Designing a minibinder against ATP synthase subunit delta

The target is ATP synthase subunit delta from Candidatus Lambdaproteobacteria.

Target sequence: MEGVIAKRYAKALLGLSPDPSKTAEELNALASAYSENPDFLALIAAPKLGTGAKERTIGEIAKAMGLEAQTTKFARFLAHKNRFTLIPQVANAFEKMALQKLGRGKAKMVTAFELTNAEVKGLTKKISEYTQLEVSLEVEVDKSILGGAITQIGSLVLDGSVKNRLNMIKETIARGI

Starting binder: MDEYAKELKELLEIAYPIVDKMSNEDMSELEDNLDEIYEIFLIYKNAGQASENMLEAMDLMQEVLDKLAAQMLKNFFAQ

The predicted pose of the binder on its target:
Amino acid sequence: MEGVIAKRYAKALLGLSPDPSKTAEELNALASAYSENPDFLALIAAPKLGTGAKERTIGEIAKAMGLEAQTTKFARFLAHKNRFTLIPQVANAFEKMALQKLGRGKAKMVTAFELTNAEVKGLTKKISEYTQLEVSLEVEVDKSILGGAITQIGSLVLDGSVKNRLNMIKETIARGI
Amino acid sequence: MDEYAKELKELLEIAYPIVDKMSNEDMSELEDNLDEIYEIFLIYKNAGQASENMLEAMDLMQEVLDKLAAQMLKNFFAQ
Repeated sequence: MEGVIAKRYAKALLGLSPDPSKTAEELNALASAYSENPDFLALIAAPKLGTGAKERTIGEIAKAMGLEAQTTKFARFLAHKNRFTLIPQVANAFEKMALQKLGRGKAKMVTAFELTNAEVKGLTKKISEYTQLEVSLEVEVDKSILGGAITQIGSLVLDGSVKNRLNMIKETIARGI
Repeated sequence: MDEYAKELKELLEIAYPIVDKMSNEDMSELEDNLDEIYEIFLIYKNAGQASENMLEAMDLMQEVLDKLAAQMLKNFFAQ
């Protein structure tokens, strides 16, 4: 679920970014600073700090890092939405999308079966030789155990949650008409 | 669940053209509610128990959610 949200905001930012390569570099820098700095981690996690204060402080951090105004505004936006914790996933998704837009290669292979490390390495080498490009191969195997069967009792709870959300959506749509 | 997915598809068709007329607060509320439903439908999909209506609703939710994110970000950048 976090990956779906992160891809959504990366896609939205890509549509507004005049220089995707520069934006990708800045997002990676911001994500690294967040992930590697205990004070930055604590700032985002702080329950006493309201979203407005987090937004302003993140804006100051981004400015101190020398990030462009657009990247700084995007960082503030994620803080405003209470979703700054997604910055590592957003940066990763944005980098992939920027590479695709520039025609540079990350090959993605979806396989029904796990590949050994040797098989992945061999495939990466062959793809790089054929394309004459510097290619990193990303292999995705879906092994989610969370995809187990839904119980009758759990189904009743999930139905009630969806019903409540549908009622809220109806109200929101009515206000917008 | 399948009936809720059918109803959701109808609501999404109504919502899509009016996203850019919503307040930022309403857009954010709609996004949050759609994400909650999307997460539940994803559980059913991963369990192999999602109906056709649920899968179609998931696709429509993604379209509306993409439009919401783009519009909210655009509005935020314009401030």

All structures and binding effects here are computed predictions, not measurements.

Trial 1. Problem: Binder Glu31 forms salt bridges with target Arg8, Lys81 and Arg83, binder Tyr38 touches target Met1 and Val4, and binder Phe77 lies against target Leu13, Leu16 and Phe74. What does Glu31→Tyr + Tyr38→Glu + Phe77→Trp do? Solution: The modelled interface deteriorates, leaving the starting design as the running best. No reliable pose emerges. Lost charge pairing may contribute, but the mutations cannot be separated.

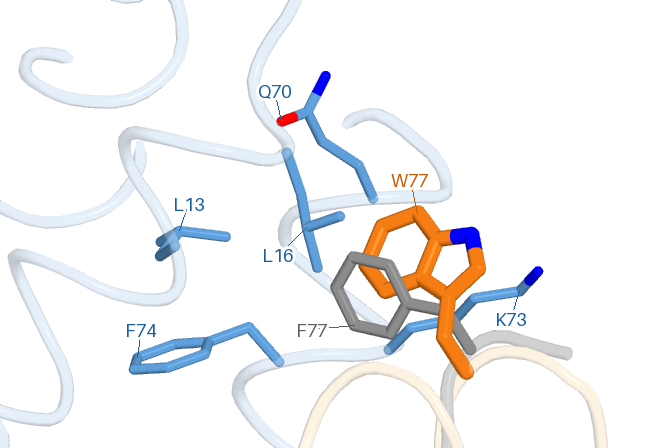
Phe77→Trp near target Leu13, Leu16 and Phe74, with the old side chain gray, the new one orange and target residues blue. Dashes in these pictures mark polar contacts in a single prediction; the text goes by what most predictions agree on, which may be fewer bonds.

Trial 2. Problem: Binder Ile43 touches target Ile150, and binder Met72 touches target Phe77. How does Ile43→Tyr + Met72→Asn fare? Solution: It is predicted to weaken binding and is dropped. Placement becomes uncertain, perhaps because polar groups enter greasy contacts.

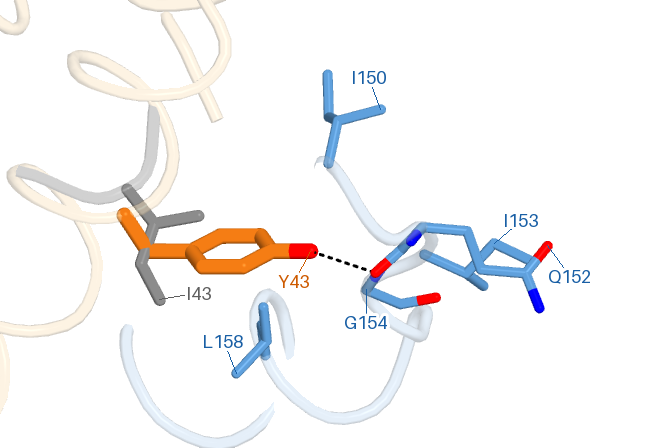
Ile43→Tyr near target Ile150 and Leu158.

Trial 3. Problem: Binder Glu7 pairs with target Lys170, while binder Ala69 sits against target Arg8 and Tyr9. What follows from Glu7→Ala + Ala69→Arg? Solution: The variant is predicted to bind more weakly and is discarded. Its pose is unresolved, but a long, positive side chain could crowd and repel target Arg8.

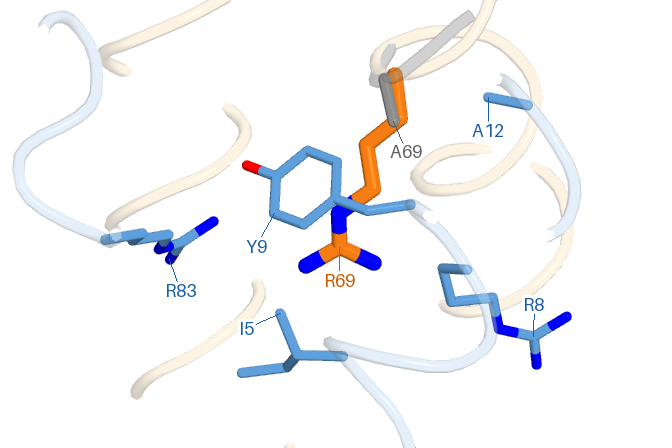
Ala69→Arg near target Arg8, Tyr9 and Ala12.

Trial 4. Problem: Binder Glu31 engages three basic target residues, and binder Met72 meets target Phe77. What about Glu31→Gln + Met72→Glu? Solution: The pair is predicted to impair binding and is not kept. No dependable complex appears. Glutamine lacks the charge for salt bridges, and glutamate probably suits an aromatic neighbour poorly.

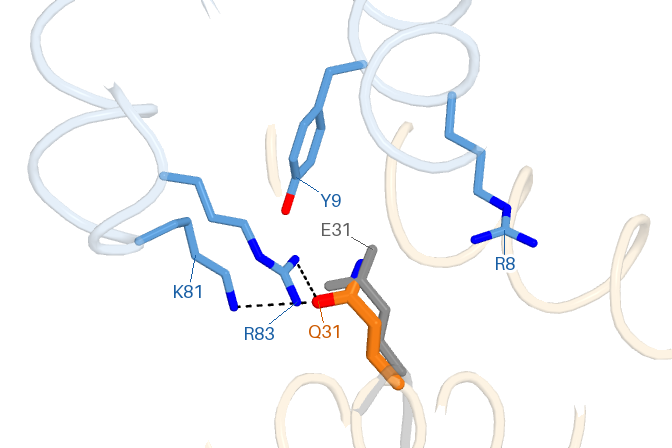
Glu31→Gln near target Arg8, Tyr9, Lys81 and Arg83.

Trial 5. Problem: Binder Asn46 and Asp59 have no lasting target contacts. Does Asn46→Glu + Asp59→Glu matter? Solution: Predicted binding is about the same, so the running best stands. Neither glutamate finds a steady partner, which probably explains the indifference.

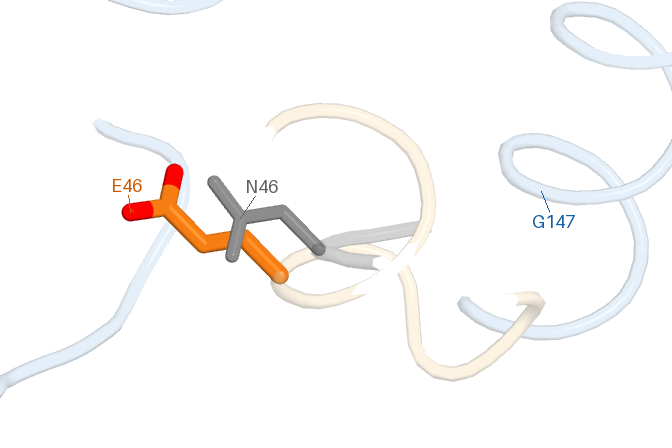
Asn46→Glu with target Gly147.

Trial 6. Problem: Binder Ile18 rests on target Gly176, and the binder's terminal Gln79 grazes target Lys73. What does Ile18→Lys + Gln79→Gly bring? Solution: The modelled interface holds level, and neither mutation is adopted. The lysine only brushes target Ile173 and Ile177, and the glycine has no steady partner. The original contacts seem peripheral.

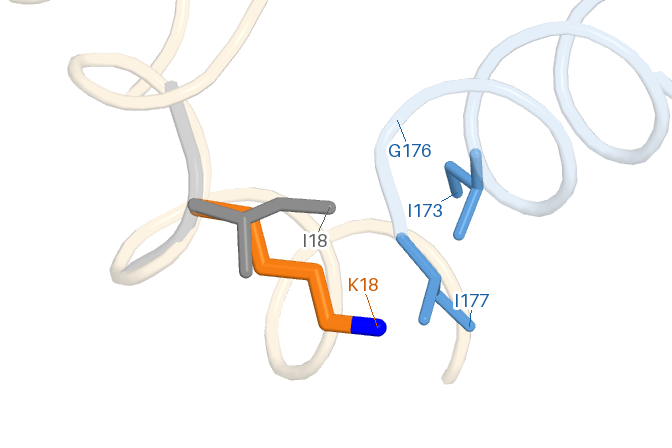
Ile18→Lys near target Ile173, Gly176 and Ile177.

Trial 7. Problem: In the binder's second helix, Asn33 hydrogen-bonds to target Arg165 and touches target Met168 and Ile169, while Glu36 also touches that arginine. How does Asn33→Met + Glu36→Asp compare? Solution: Predicted binding changes little, and the running best remains. Methionine keeps the packing without the hydrogen bond, while aspartate gains a salt bridge to target Arg165, possibly an even trade.

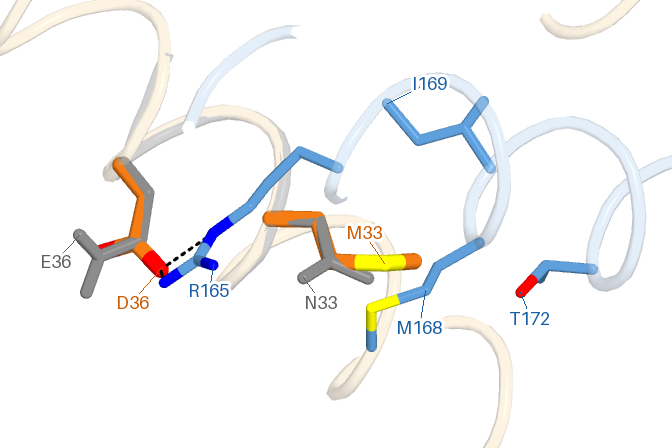
Asn33→Met + Glu36→Asp near target Arg165, Met168 and Ile169.

Trial 8. Problem: Binder Met1 touches target Leu158, Asp159 and Val162, and binder Asp66 pairs with target Lys11. What is the effect of Met1→Glu + Asp66→Ser? Solution: Binding is predicted to stay similar, and the pair is left behind. Both positions lose those contacts, though a new salt bridge from binder Asp32 to target Lys81 may compensate.

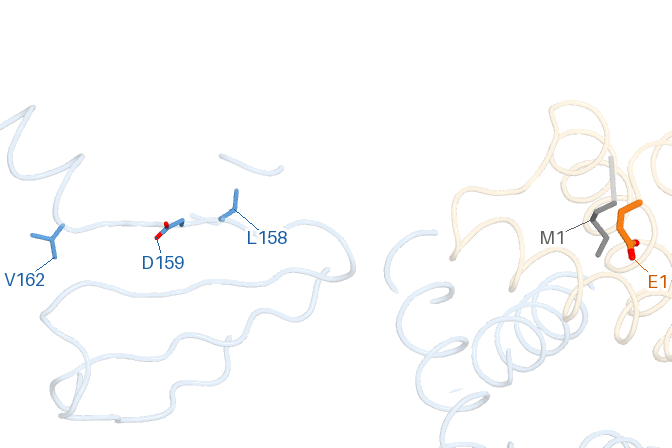
Met1→Glu near target Leu158, Asp159 and Val162.

Trial 9. Problem: Binder Glu29 and Asp32 form salt bridges with target Arg175 and Arg83, respectively. What happens with Glu29→Asp + Asp32→Trp? Solution: It is predicted to diminish binding and is rejected. The binder has no clear placement, plausibly because bulky tryptophan replaces an acid beside a basic patch.

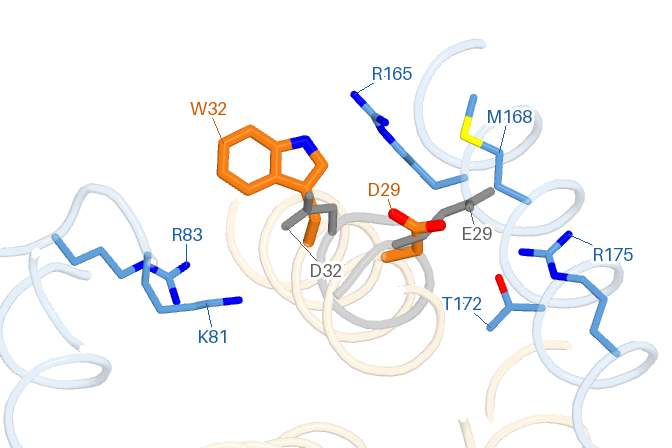
Glu29→Asp + Asp32→Trp near target Lys81, Arg83 and Arg175.

Trial 10. Problem: Binder Glu31 and Asp32 both reach the target's basic patch around Arg83. How does Glu31→Ser + Asp32→Asn perform? Solution: The modelled interface deteriorates, so both acids stay. With no trustworthy pose, the likeliest reading is that neutral polar groups cannot replace the negative charge here.

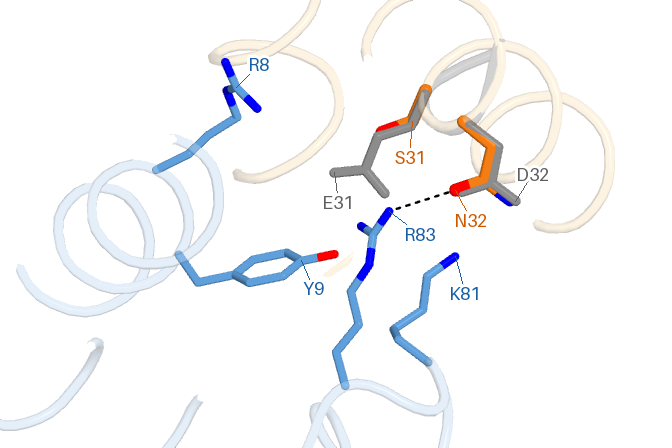
Glu31→Ser + Asp32→Asn near target Arg8, Lys81 and Arg83.

Trial 11. Problem: Binder Lys21 has no steady partner, binder Asn33 hydrogen-bonds to target Arg165, and binder Phe41 touches target Val162. What comes of Lys21→Ser + Asn33→Thr + Phe41→Tyr? Solution: The trio is predicted to strengthen binding and becomes the running best. Serine grazes target Gly176, threonine lies against target Arg165 and Ile169, and tyrosine keeps its predecessor's contact. Binder Glu36 gains a salt bridge to target Arg165, and binder Tyr44 a hydrogen bond to target Asp159. These may help, but no single mutation can be credited.

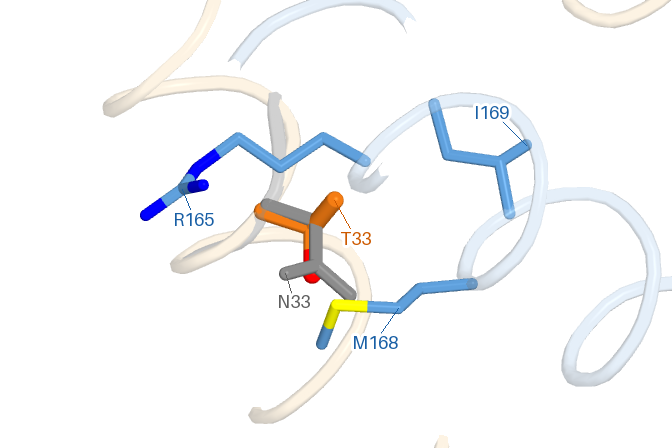
Asn33→Thr near target Arg165, Met168 and Ile169.

Trial 12. Problem: Binder Leu34, Glu36 and Glu39 contact target Ile169, Arg165 and Met1, respectively. What does Leu34→Lys + Glu36→Ser + Glu39→Met do? Solution: The variant is predicted to bind far more weakly and is discarded. Its docking is uncertain. Putting charge into a hydrophobic contact and removing two acids could both be costly.

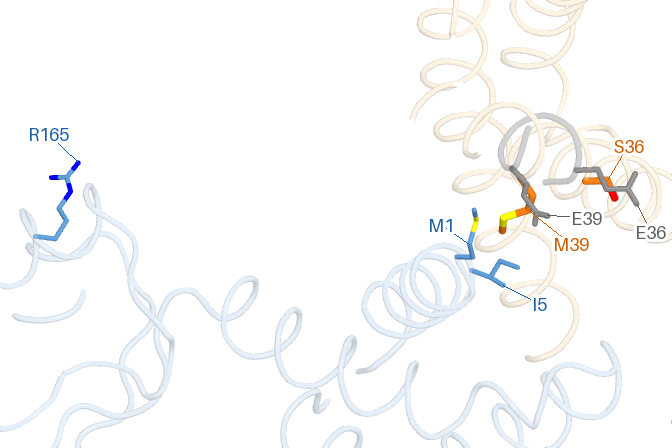
Glu36→Ser + Glu39→Met near target Met1, Ile5 and Arg165.

Trial 13. Problem: Leu11, in the binder's first helix, touches target Ile169, Lys170 and Ile173. Phe77, in its third, meets target Leu13, Leu16, Gln70, Lys73 and Phe74. How does Leu11→Ala + Phe77→Met fare? Solution: The modelled interface improves greatly, giving a new running best. Alanine only skims the target, methionine loses the two leucines, and binder Gln79 gains a backbone hydrogen bond to target Lys73. These contacts hardly explain so large a gain.

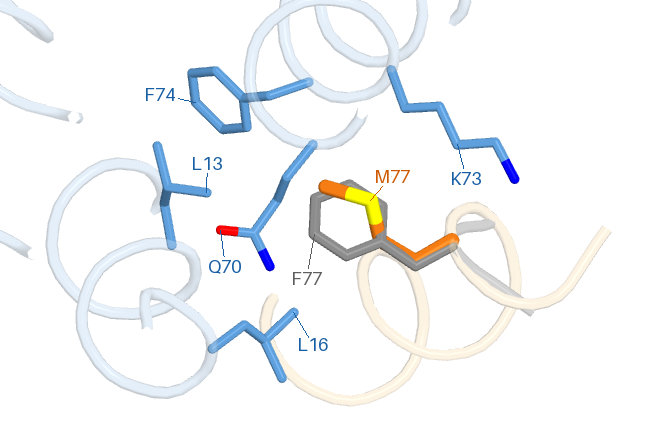
Phe77→Met near target Gln70, Lys73 and Phe74.

Trial 14. Problem: Binder Met1 touches target Asp159 and Val162, while binder Glu31 holds three salt bridges and a hydrogen bond to target Tyr9. What about Met1→Ile + Glu31→Leu? Solution: It is predicted to impair binding severely and is dropped. The binder shifts, isoleucine has no steady contact, and leucine merely brushes the basic patch. Since replacing binder Met1 was tolerated in trial 8, the lost glutamate is the likelier cause.

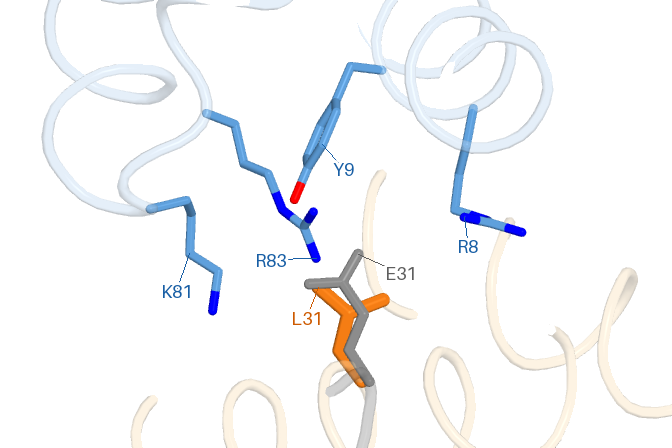
Glu31→Leu near target Arg8, Tyr9, Lys81 and Arg83.

Trial 15. Problem: Binder Thr33 touches target Arg165 and Ile169, and binder Met77 touches target Gln70, Lys73 and Phe74. What follows from the reversions Thr33→Asn + Met77→Phe? Solution: They are predicted to weaken binding sharply and are not kept. Both residues regain their original contacts, while binder Gln79 loses its hydrogen bond. More contact evidently need not mean a better design.

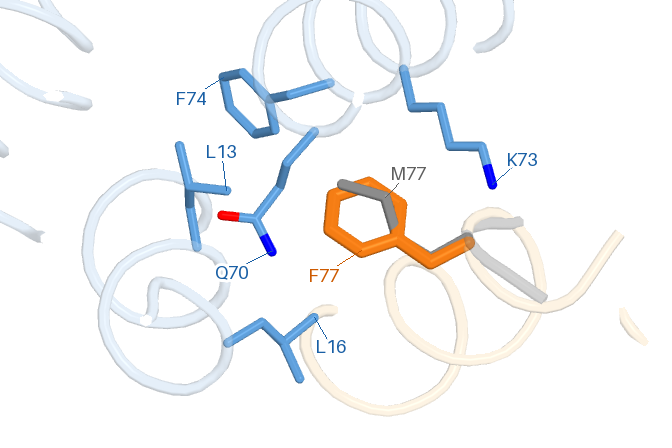
Met77→Phe near target Leu13, Leu16 and Phe74.

Trial 16. Problem: Binder Glu36 pairs with target Arg165, and binder Met77 lies against target Phe74. How does Glu36→Asp + Met77→Phe compare? Solution: Predicted binding is essentially unchanged, and the running best stays. Aspartate keeps the salt bridge, and phenylalanine makes the same contacts as in trial 15. Unless aspartate masks a penalty, this suggests that position 33 drove that decline and that Leu11→Ala mattered in trial 13.

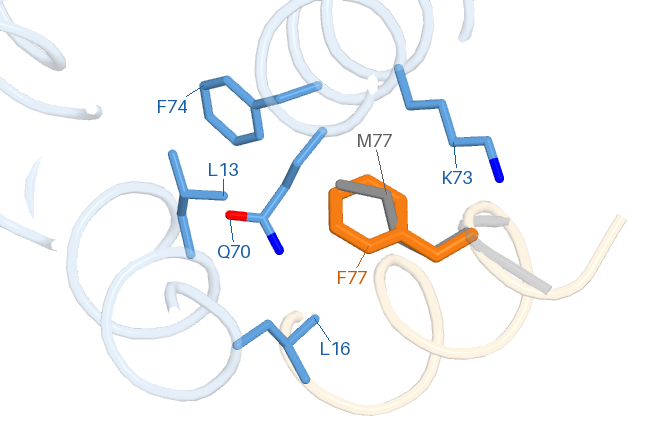
Met77→Phe near target Leu13, Leu16, Lys73 and Phe74.

Trial 17. Problem: Binder Glu29 pairs with target Arg175, and binder Ile37 touches target Arg165. What does Glu29→Ser + Ile37→Phe bring? Solution: It is predicted to boost binding and becomes the running best. The pose shifts, neither new residue has a steady target contact, and binder Met1 and Tyr4 lose contacts near the target's C-terminus. The contacts leave the gain unexplained.

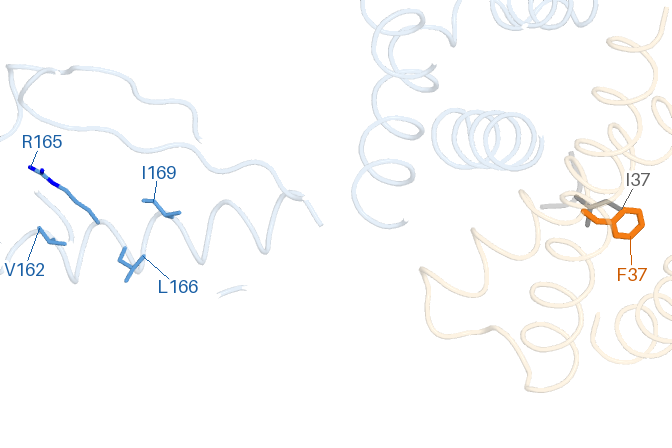
Ile37→Phe with target Val162, Arg165, Leu166 and Ile169.

The overall best combines trials 11, 13 and 17, carrying Leu11→Ala + Lys21→Ser + Glu29→Ser + Asn33→Thr + Ile37→Phe + Phe41→Tyr + Phe77→Met. It is predicted to bind far more tightly than the start.

Final binder: MDEYAKELKEALEIAYPIVDSMSNEDMSSLEDTLDEFYEIYLIYKNAGQASENMLEAMDLMQEVLDKLAAQMLKNFMAQ

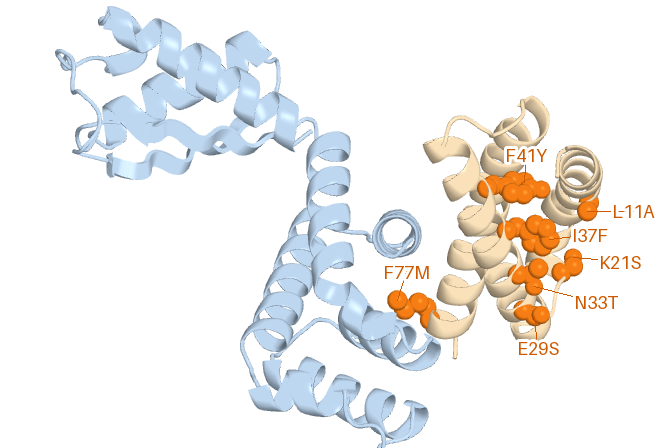
The final complex, with the target pale blue, the binder pale orange and side chains that differ from the start as orange spheres.

The predictions favor a binder whose second and third helices grip the target's N-terminal helical region. Binder Glu31, Asp32 and Asp35 supply acids for the patch formed by target Arg8, Lys81 and Arg83. Binder Ala69 offers a small side chain beside target Arg8 and Tyr9. Binder Met72, Leu73, Phe76 and Met77 provide hydrophobic packing around target Phe74 and Phe77, with phenylalanine also apparently tolerated at binder position 77. Binder Asp35, Leu73 and Phe76 were never varied, so their roles rest on the modelled structure alone.

Contacts with the target's C-terminal region are absent from the final confident interface, although the predictions seem to favor binder Ala11 and Thr33, which earlier faced it. They argue against neutralizing binder position 31 or 32, placing a bulky positive residue at 69, or putting polar or charged residues at 34 and 72, with the caution that each such mutation came alongside others.